# Reading a minibinder interface on an Aquiflexum lipocalin-like protein

The surface this binder covers is a set of strands and their connecting loops on a lipocalin-like domain-containing protein from Aquiflexum, with hydrophobic, polar and charged side chains all on offer. The 71-residue minibinder lays its first helix across that surface, with further contacts from its other helices and loops.

Target sequence: MDFVLIGYGINIKKNSVFWALGLVVSVSLLSCGQKEKNPLLGNWYAFEQDSTYYELYVNDTLIVLNNDNIGPIGYDYMIKENMLYISNDAGMERIWKMNEISDNYFIIEDRLESIKYYRLDLPIDFFLSIQDSVSYAEFKMGFGSRFEDNTVIQ

Starting binder: QKGERRPFKFQYLWLMLDYLAQKAKEASPETREKFKELKDRYFEVQDEAEDPEEAAEEFEEILDEIKELLQ

Modelled complex:
């Protein structure tokens, strides 16, 4: 752009015009993400009918679905009116209806399946754990059994 | 074992499709086009199927074709 620093950190260039421009841009960017309540934040686990075990890790921008054989696989997501929309850069797109959303569990469903996810309390954040191999190895410990440390198992 | 059902694993099949879709991203344009046709068929089964056993069989068949395509 130019050699004048403009941005959130407005720390050196002090012309009033540049300050006004920087403030407008910063305010616009900050306003975009506020006030959104997301009931899916955190970690969850589920069993399929065949007893296959999954974990789901959700932060502000990503859902990661993980299974011992396949995964972890990440998706961008959006929640709109009880519908969960997911997509990724491999062209996978899907919509589930969400039911019975609470702090402790939620249900997703479509024509063929219904899956109940229960809250999972993990000591290590998946999204931080993938920053190095030691952290990730530690995160993976007890994958298929750590759900048993939760308050309720069903 | 008459009257017993196979446990359905639809989320596993979906994850397998996603895994294969990730691999297909780096395939040739011709292979990516063939993959897209198979993926579209998978989604048609998902949207239209009424019998879960039949759907599972069709999903597995489609995934086998994709695995062959991407070898």
């Amino acid at each position: 752009m130019d050699f004048v620093l403009i941005g959130y950190g407005i720390n050196i260039k002090k012309n009033s015009v540049f300050w006004a421009l920087g403030l407008v841009v910063s305010v616009s960017l900050l306003s975009c993400g506020q006030k959104e309540k997301n009931p899916l934040l955190g970690n969850w686990y589920a069993f399929e009918q065949d007893s296959t075990y999954y974990e789901l890790y959700v932060n502000d921008t990503l859902i990661v679905l993980n299974n011992d054989n396949i995964g972890p696989i990440g998706y961008d997501y959006m929640i709109k009116e009880n519908m969960l929309y997911i997509s990724n850069d491999a062209g996978m797109e899907r919509i589930w209806k969400m039911n019975e959303i609470s702090d402790n569990y939620f249900i997703i469903e479509d024509r063929l399946e219904s899956i109940k996810y229960y809250r999972l309390d993990l000591p290590i954040d998946f999204f931080l754990s993938i920053q190095d191999s030691v952290s990730y190895a530690e995160f993976k410990m007890g994958f298929g059994s750590r759900f048993e440390d939760n308050t309720v198992i069903q | 074992q008459k009257g017993e059902r196979r446990p359905f694993k639809f989320q596993y099949l979906w994850l397998m499709l996603d895994y294969l879709a990730q691999k297909a991203k780096e395939a040739s344009p011709e292979t990516r086009e063939k993959f897209k046709e198979l993926k579209d068929r998978y989604f048609e089964v998902q949207d239209e199927a009424e019998d879960p056993e039949e759907a599972a069989e069709e999903f597995e068949e489609i995934l086998d074709e994709i695995k062959e395509l991407l070898q």

All structures and binding outcomes here are computational estimates, and none has been measured. Each variant is made from, and compared with, the best design so far. Mutations are always in the binder.

## 1. Q46N

Re: Q46N, the binder is predicted to hold the target much more loosely. Q46, in helix 2, packs against the target's R94 and hydrogen bonds to it. Asparagine, one carbon shorter, does neither and makes a backbone hydrogen bond with target R111 instead. Binder F8 also loses its backbone bond to target Q49. Shorter reach may contribute, though these changes hardly explain so large a drop. Q46 stays.

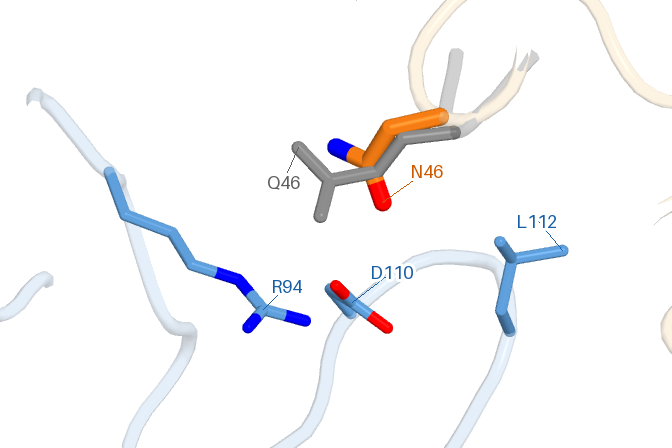
Q46N near R94, D110 and L112, with the old side chain gray, the new one orange and target residues blue. In every panel, a dashed line is a polar contact in that particular model; the text counts only contacts that most of the models share.

## 2. L15H

The thing to know about L15H is that it strengthens the predicted interaction. L15, in helix 1, rests on target Y54, L65, I70 and I73. Histidine keeps that packing, extends it to N66 and N67, and hydrogen bonds to the backbone of target G71. The likely advantage is a ring that covers hydrophobic surface while satisfying a polar group at its edge. H15 is carried forward.

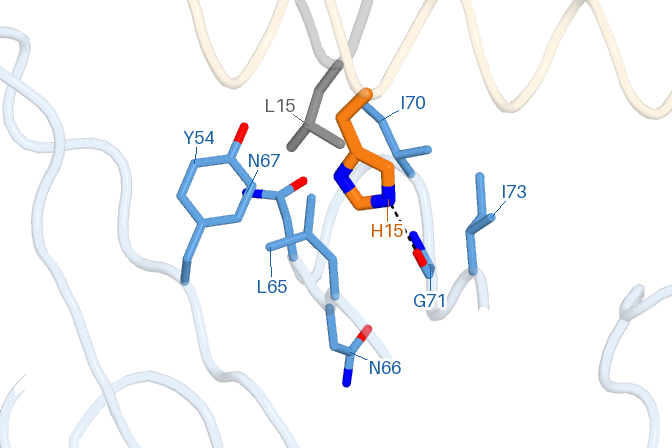
L15H among target Y54, L65, N66, N67, I70, G71 and I73.

## 3. L17E and Y19A

Flag on L17E with Y19A: a large predicted affinity loss. In helix 1, L17 packs on target M92 and Y19 on target I70. The variant has no reliable docking pose, so its contacts are unknown. Putting a charge beside methionine and removing an aromatic ring could each cost something, but their effects cannot be separated. Neither is kept.

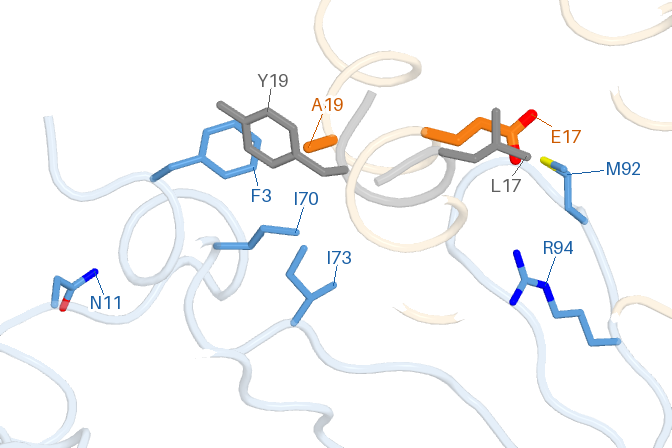
L17E and Y19A, with target residues including I70, I73, M92 and R94.

## 4. E50G

With E50G, the binder is expected to hold the target about as well as the best design so far. This loop position only grazes target R111 with either residue, which probably explains why the acid is dispensable. E50 stays.

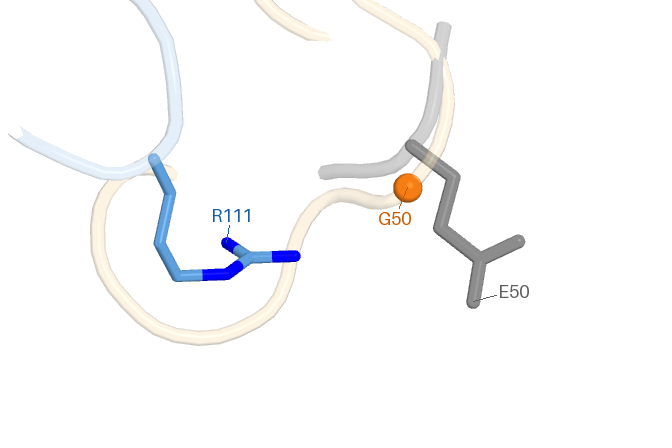
E50G beside target R111.

## 5. D18E and Q22L

D18E together with Q22L weakens the modelled interaction. D18, in helix 1, hydrogen bonds to target Y75 and N88. The longer glutamate loses both bonds and its packing on target I73, and binder W14 loses its own bond to Y75. A turn along the helix, L22 keeps the contact with target A90 and adds I73. Disruption of the polar network is a plausible cause, although neither mutation is isolated. Both are dropped.

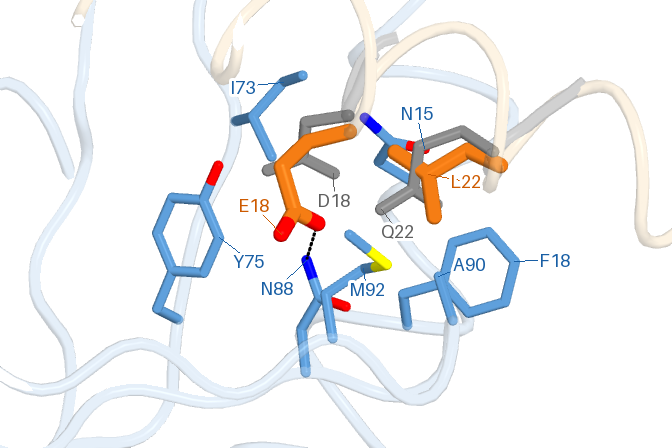
D18E and Q22L, with target residues including I73, Y75, N88, A90 and M92.

## 6. W14Y

Flag on W14Y: lower predicted affinity. W14, in helix 1, lies against target M92, E93 and R94 and hydrogen bonds to Y75. Tyrosine still packs on M92 and R94, but trades the Y75 bond for one to the E93 backbone. Tryptophan's broad ring and the placement of its NH seem to fit better, so W14 stays.

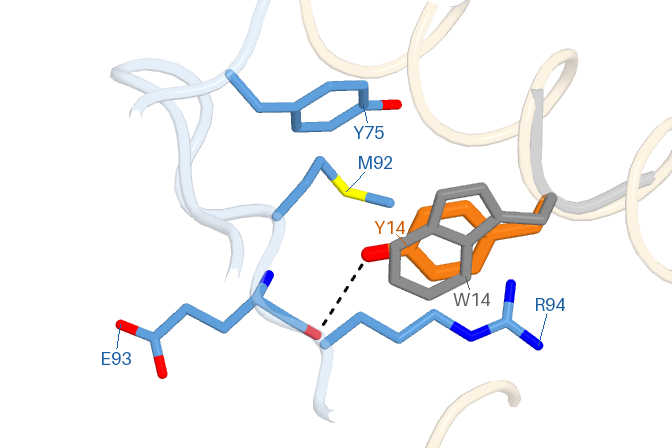
W14Y with target Y75, M92, E93 and R94.

## 7. Y19I

Re: Y19I, binding is predicted to be far looser. Isoleucine keeps tyrosine's contact with target I70 and adds I73, so the contacts do not explain the result. A side chain that branches next to the backbone may sit awkwardly in this helix, but that is a guess. Y19 stays.

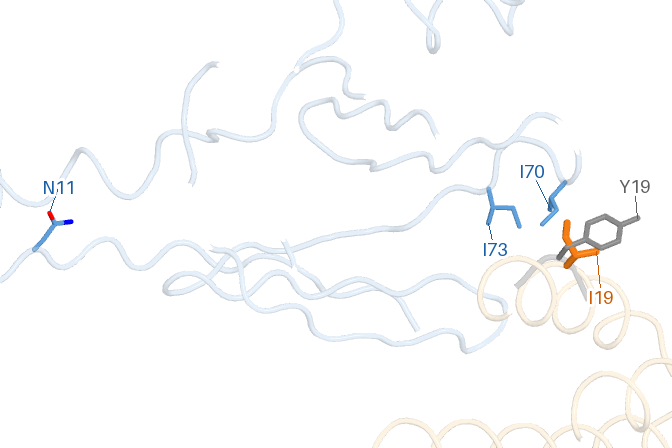
Y19I with target N11, I70 and I73.

## 8. Y12L

Y12L greatly weakens the computed interaction. Y12, early in helix 1, packs on target I70 and makes backbone hydrogen bonds with E48 and Y54. Leucine retains only the Y54 bond. The binder shifts, Q22 leaves target A90, and Q46 loses its bond to target R94. The aromatic side chain probably helps seat the whole helix, and it is retained.

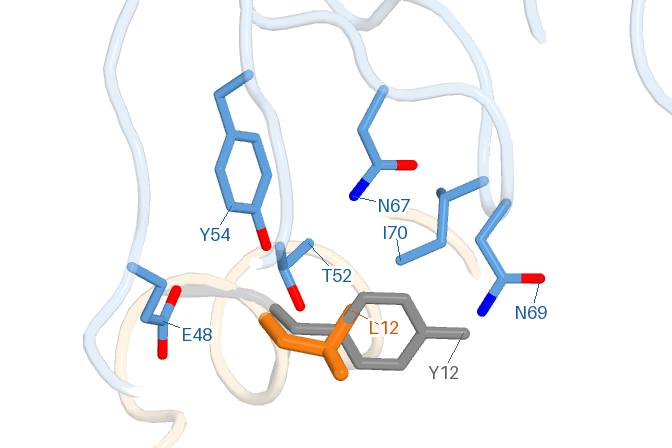
Y12L with target E48, T52, Y54, N67, N69 and I70.

## 9. W14D and H15W

Flag on W14D with H15W: predicted affinity falls sharply, and no dependable pose emerges. Aspartate removes the ring lying on target M92 and R94, while tryptophan adds bulk where H15 fits among target L65, I70 and I73. Either could be responsible, and neither is kept.

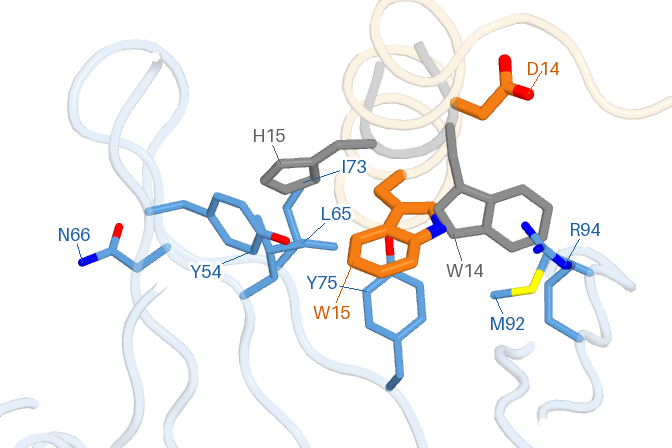
W14D and H15W with target Y54, L65, N66, I73, Y75, M92 and R94.

## 10. W14H

With W14H, the binder is expected to grip more loosely. Histidine stays against target R94 and gains a backbone hydrogen bond there, but gives up Y75, M92 and E93. Binder D18 forms a salt bridge with R94 while losing target I73 and N88. As with tyrosine, a smaller ring apparently cannot both cover this patch and bond to Y75. W14 stays.

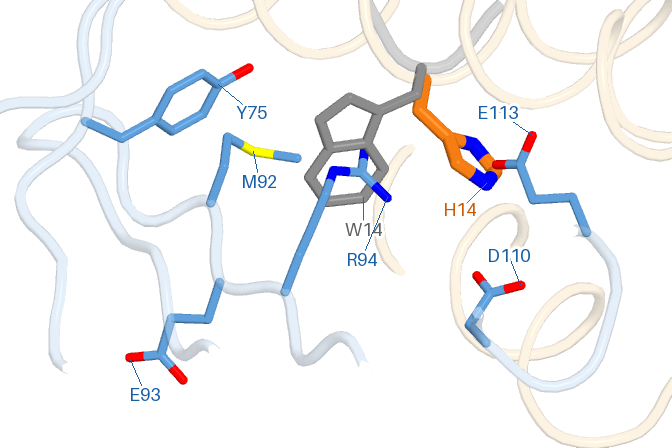
W14H with target Y75, M92, E93, R94, D110 and E113.

## 11. Q11F

The thing to know about Q11F is that it severely weakens the predicted interaction. Q11, in helix 1, packs on target Y54, L65 and I115, hydrogen bonds to Y117, and makes a backbone bond with E48. With phenylalanine, the binder finds no convincing placement. Despite its hydrophobic walls, this site probably needs a slim side chain with a polar tip. Q11 stays.

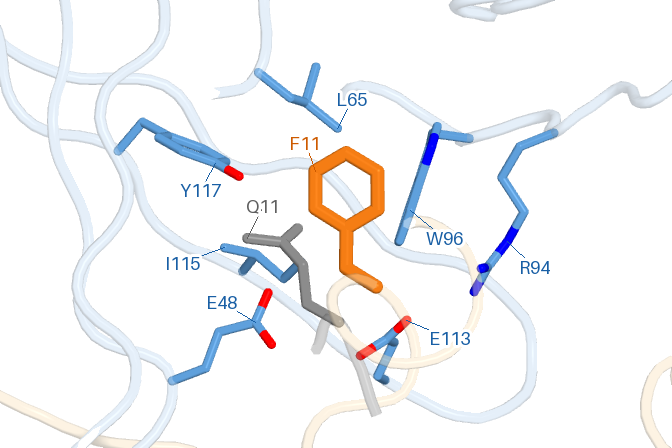
Q11F, with target residues including E48, L65, I115 and Y117.

## 12. P7H and H15W

Flag on P7H with H15W: a large expected loss of affinity, again without a trustworthy pose. P7, in the loop before helix 1, packs on target Q49 and D50, and histidine would loosen that loop. Both variants containing H15W fare badly, which suggests crowding at position 15, but it never appears alone. Both mutations are dropped.

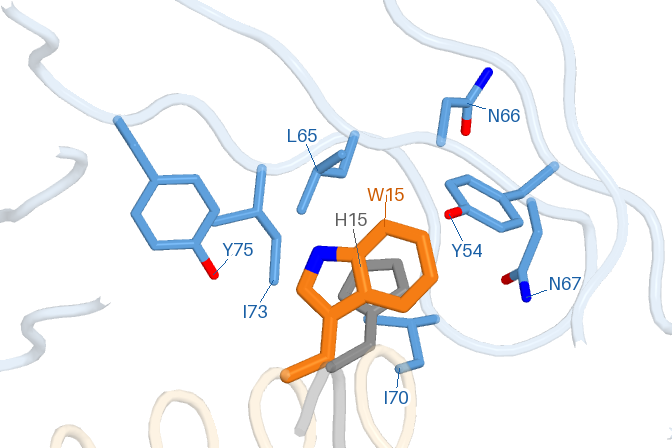
H15W with target Y54, L65, N66, N67, I70, I73 and Y75.

## 13. F10L

Re: F10L, the binder is predicted to hold the target more tightly. At the start of helix 1, leucine keeps phenylalanine's packing on target L112 and E113 and its backbone bond with E48. Binder A49 and P52 now reach L112, while F59 leaves it. The smaller side chain may let the binder settle around L112 more comfortably. The F8–Q49 and Q46–R94 binder–target hydrogen bonds disappear, so neither seems essential. L10 is carried forward.

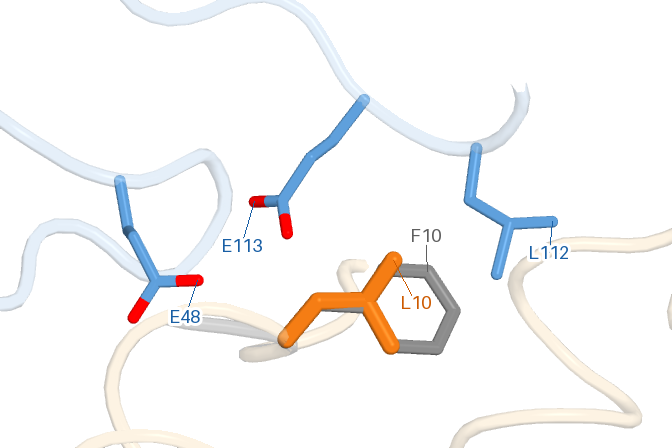
F10L with target E48, L112 and E113.

## 14. Q11P and L17G

Q11P with L17G greatly weakens the modelled interaction and leaves the pose unresolved. Proline removes the amide that bonds to target Y117, and glycine removes the side chain resting on target M92. Both can also destabilize a helix, so the cause could be contacts, folding or both. Neither is kept.

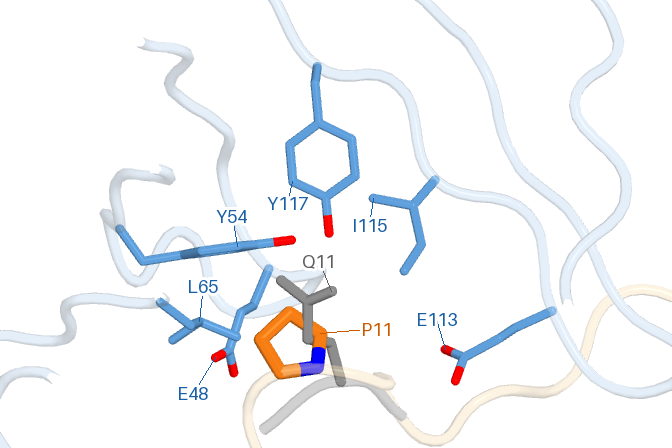
Q11P with target E48, Y54, L65, E113, I115 and Y117.

## 15. Y19S

Flag on Y19S: little or no change in predicted affinity. Serine only brushes target I70 and I73, and Q46 regains its bond to target R94. The tyrosine's packing on I70 therefore looks optional, and the earlier Y19I penalty more likely comes from isoleucine itself than from losing the ring. Y19 stays.

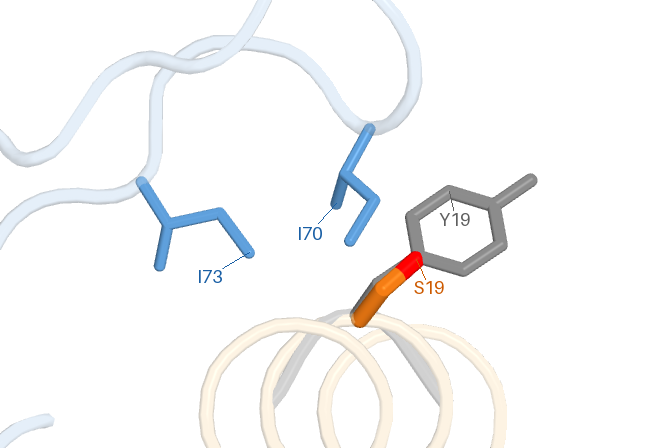
Y19S beside target I70 and I73.

## 16. W14K and F43Y

With W14K and F43Y, binding is predicted to be much looser. W14 and helix 2's F43 both pack on target M92, and neither replacement keeps a stable target contact. The binder shifts, and D18 loses its bond to target N88. Making both neighbours of M92 more polar plausibly unseats this side of the interface, though the pair cannot show which matters more. Both are dropped.

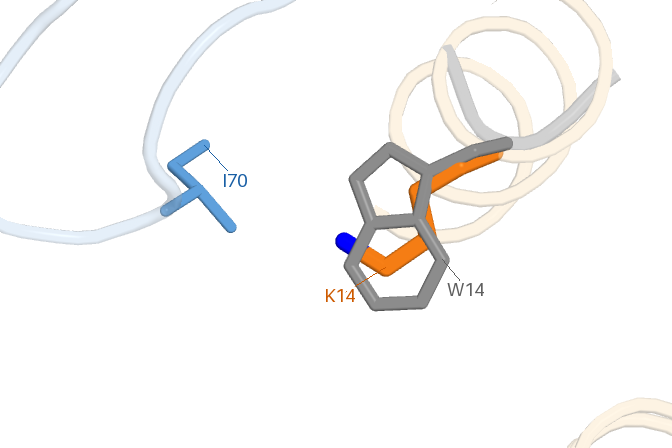
W14K with target I70, showing the old binder laid onto the new pose.

## 17. D18N and D47L

D18N together with D47L strengthens the predicted interaction. Asparagine has aspartate's reach and keeps the hydrogen bonds to target Y75 and N88. In helix 2, L47 keeps the backbone bond with target R111. Binder H15 gains a bond to the target's L65 backbone while losing its packing on Y54 and N66.

Removing negative charge may help near an acid-rich target, and a neutral amide should be easier to bury beside I73 and M92. Neither mutation can be credited alone, and both are carried forward.

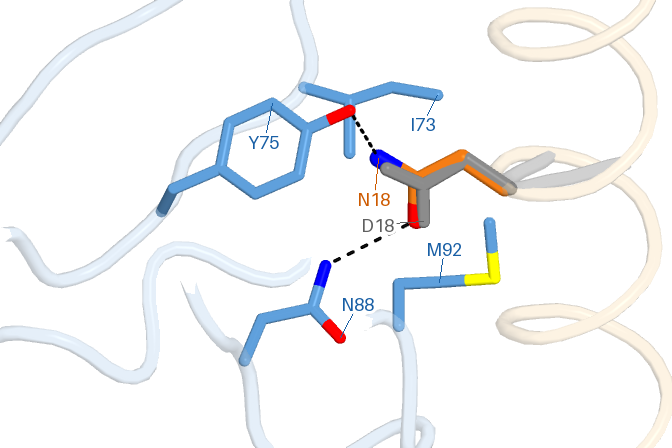
D18N with target I73, Y75, N88 and M92.

## 18. W14K

Flag on W14K, this time alone: a steep predicted affinity loss. Lysine forms salt bridges with target D110 and E113, but puts its positive charge close to R94 and abandons Y75, M92 and E93. The new ion pairs apparently cannot make up for that repulsion and the missing ring. W14 stays.

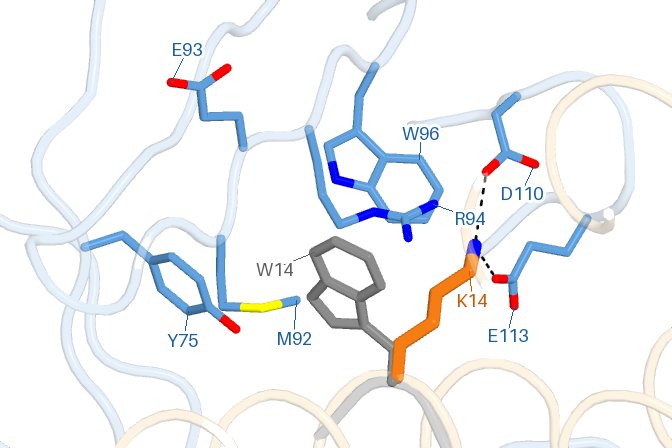
W14K with target Y75, M92, E93, R94, W96, D110 and E113.

## The resulting design

The best design overall is variant 17, which carries F10L, L15H, D18N and D47L. It has a confidently modelled interface and is predicted to bind far better than the starting design.

Final binder: QKGERRPFKLQYLWHMLNYLAQKAKEASPETREKFKELKDRYFEVQLEAEDPEEAAEEFEEILDEIKELLQ

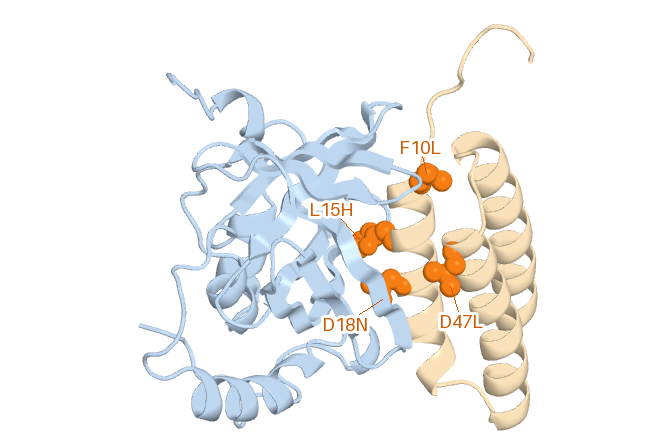
The final complex, with the target pale blue, the binder pale orange and side chains that differ from the start as orange spheres.

## What this target wants from a binder

The predictions favor an interface carried by helix 1, with residues that combine packing and well-placed hydrogen bonds. On the binder, that means glutamine at 11 reaching target Y117, tyrosine at 12 against I70, and tryptophan at 14 covering M92 and R94 while bonding to Y75. Position 15 prefers histidine to leucine, probably because it can also bond to the target backbone.

Around that core, the models favor leucine at 10 beside target L112, glutamine over asparagine at 46, and a short polar residue at 18 that reaches Y75 and N88, with N18 and L47 supported only as a pair. Keeping L17 and F43 against target M92 is prudent, although neither is changed alone. Position 50 tolerates glycine, and 19 tolerates serine.

The predictions argue against smaller rings or lysine at 14, phenylalanine at 11, leucine at 12 and isoleucine at 19. Tryptophan at 15, glutamate at 18, and proline or glycine in helix 1 are suspect on the evidence of paired mutations only. A new contact, even a salt bridge, does not by itself signal better predicted binding.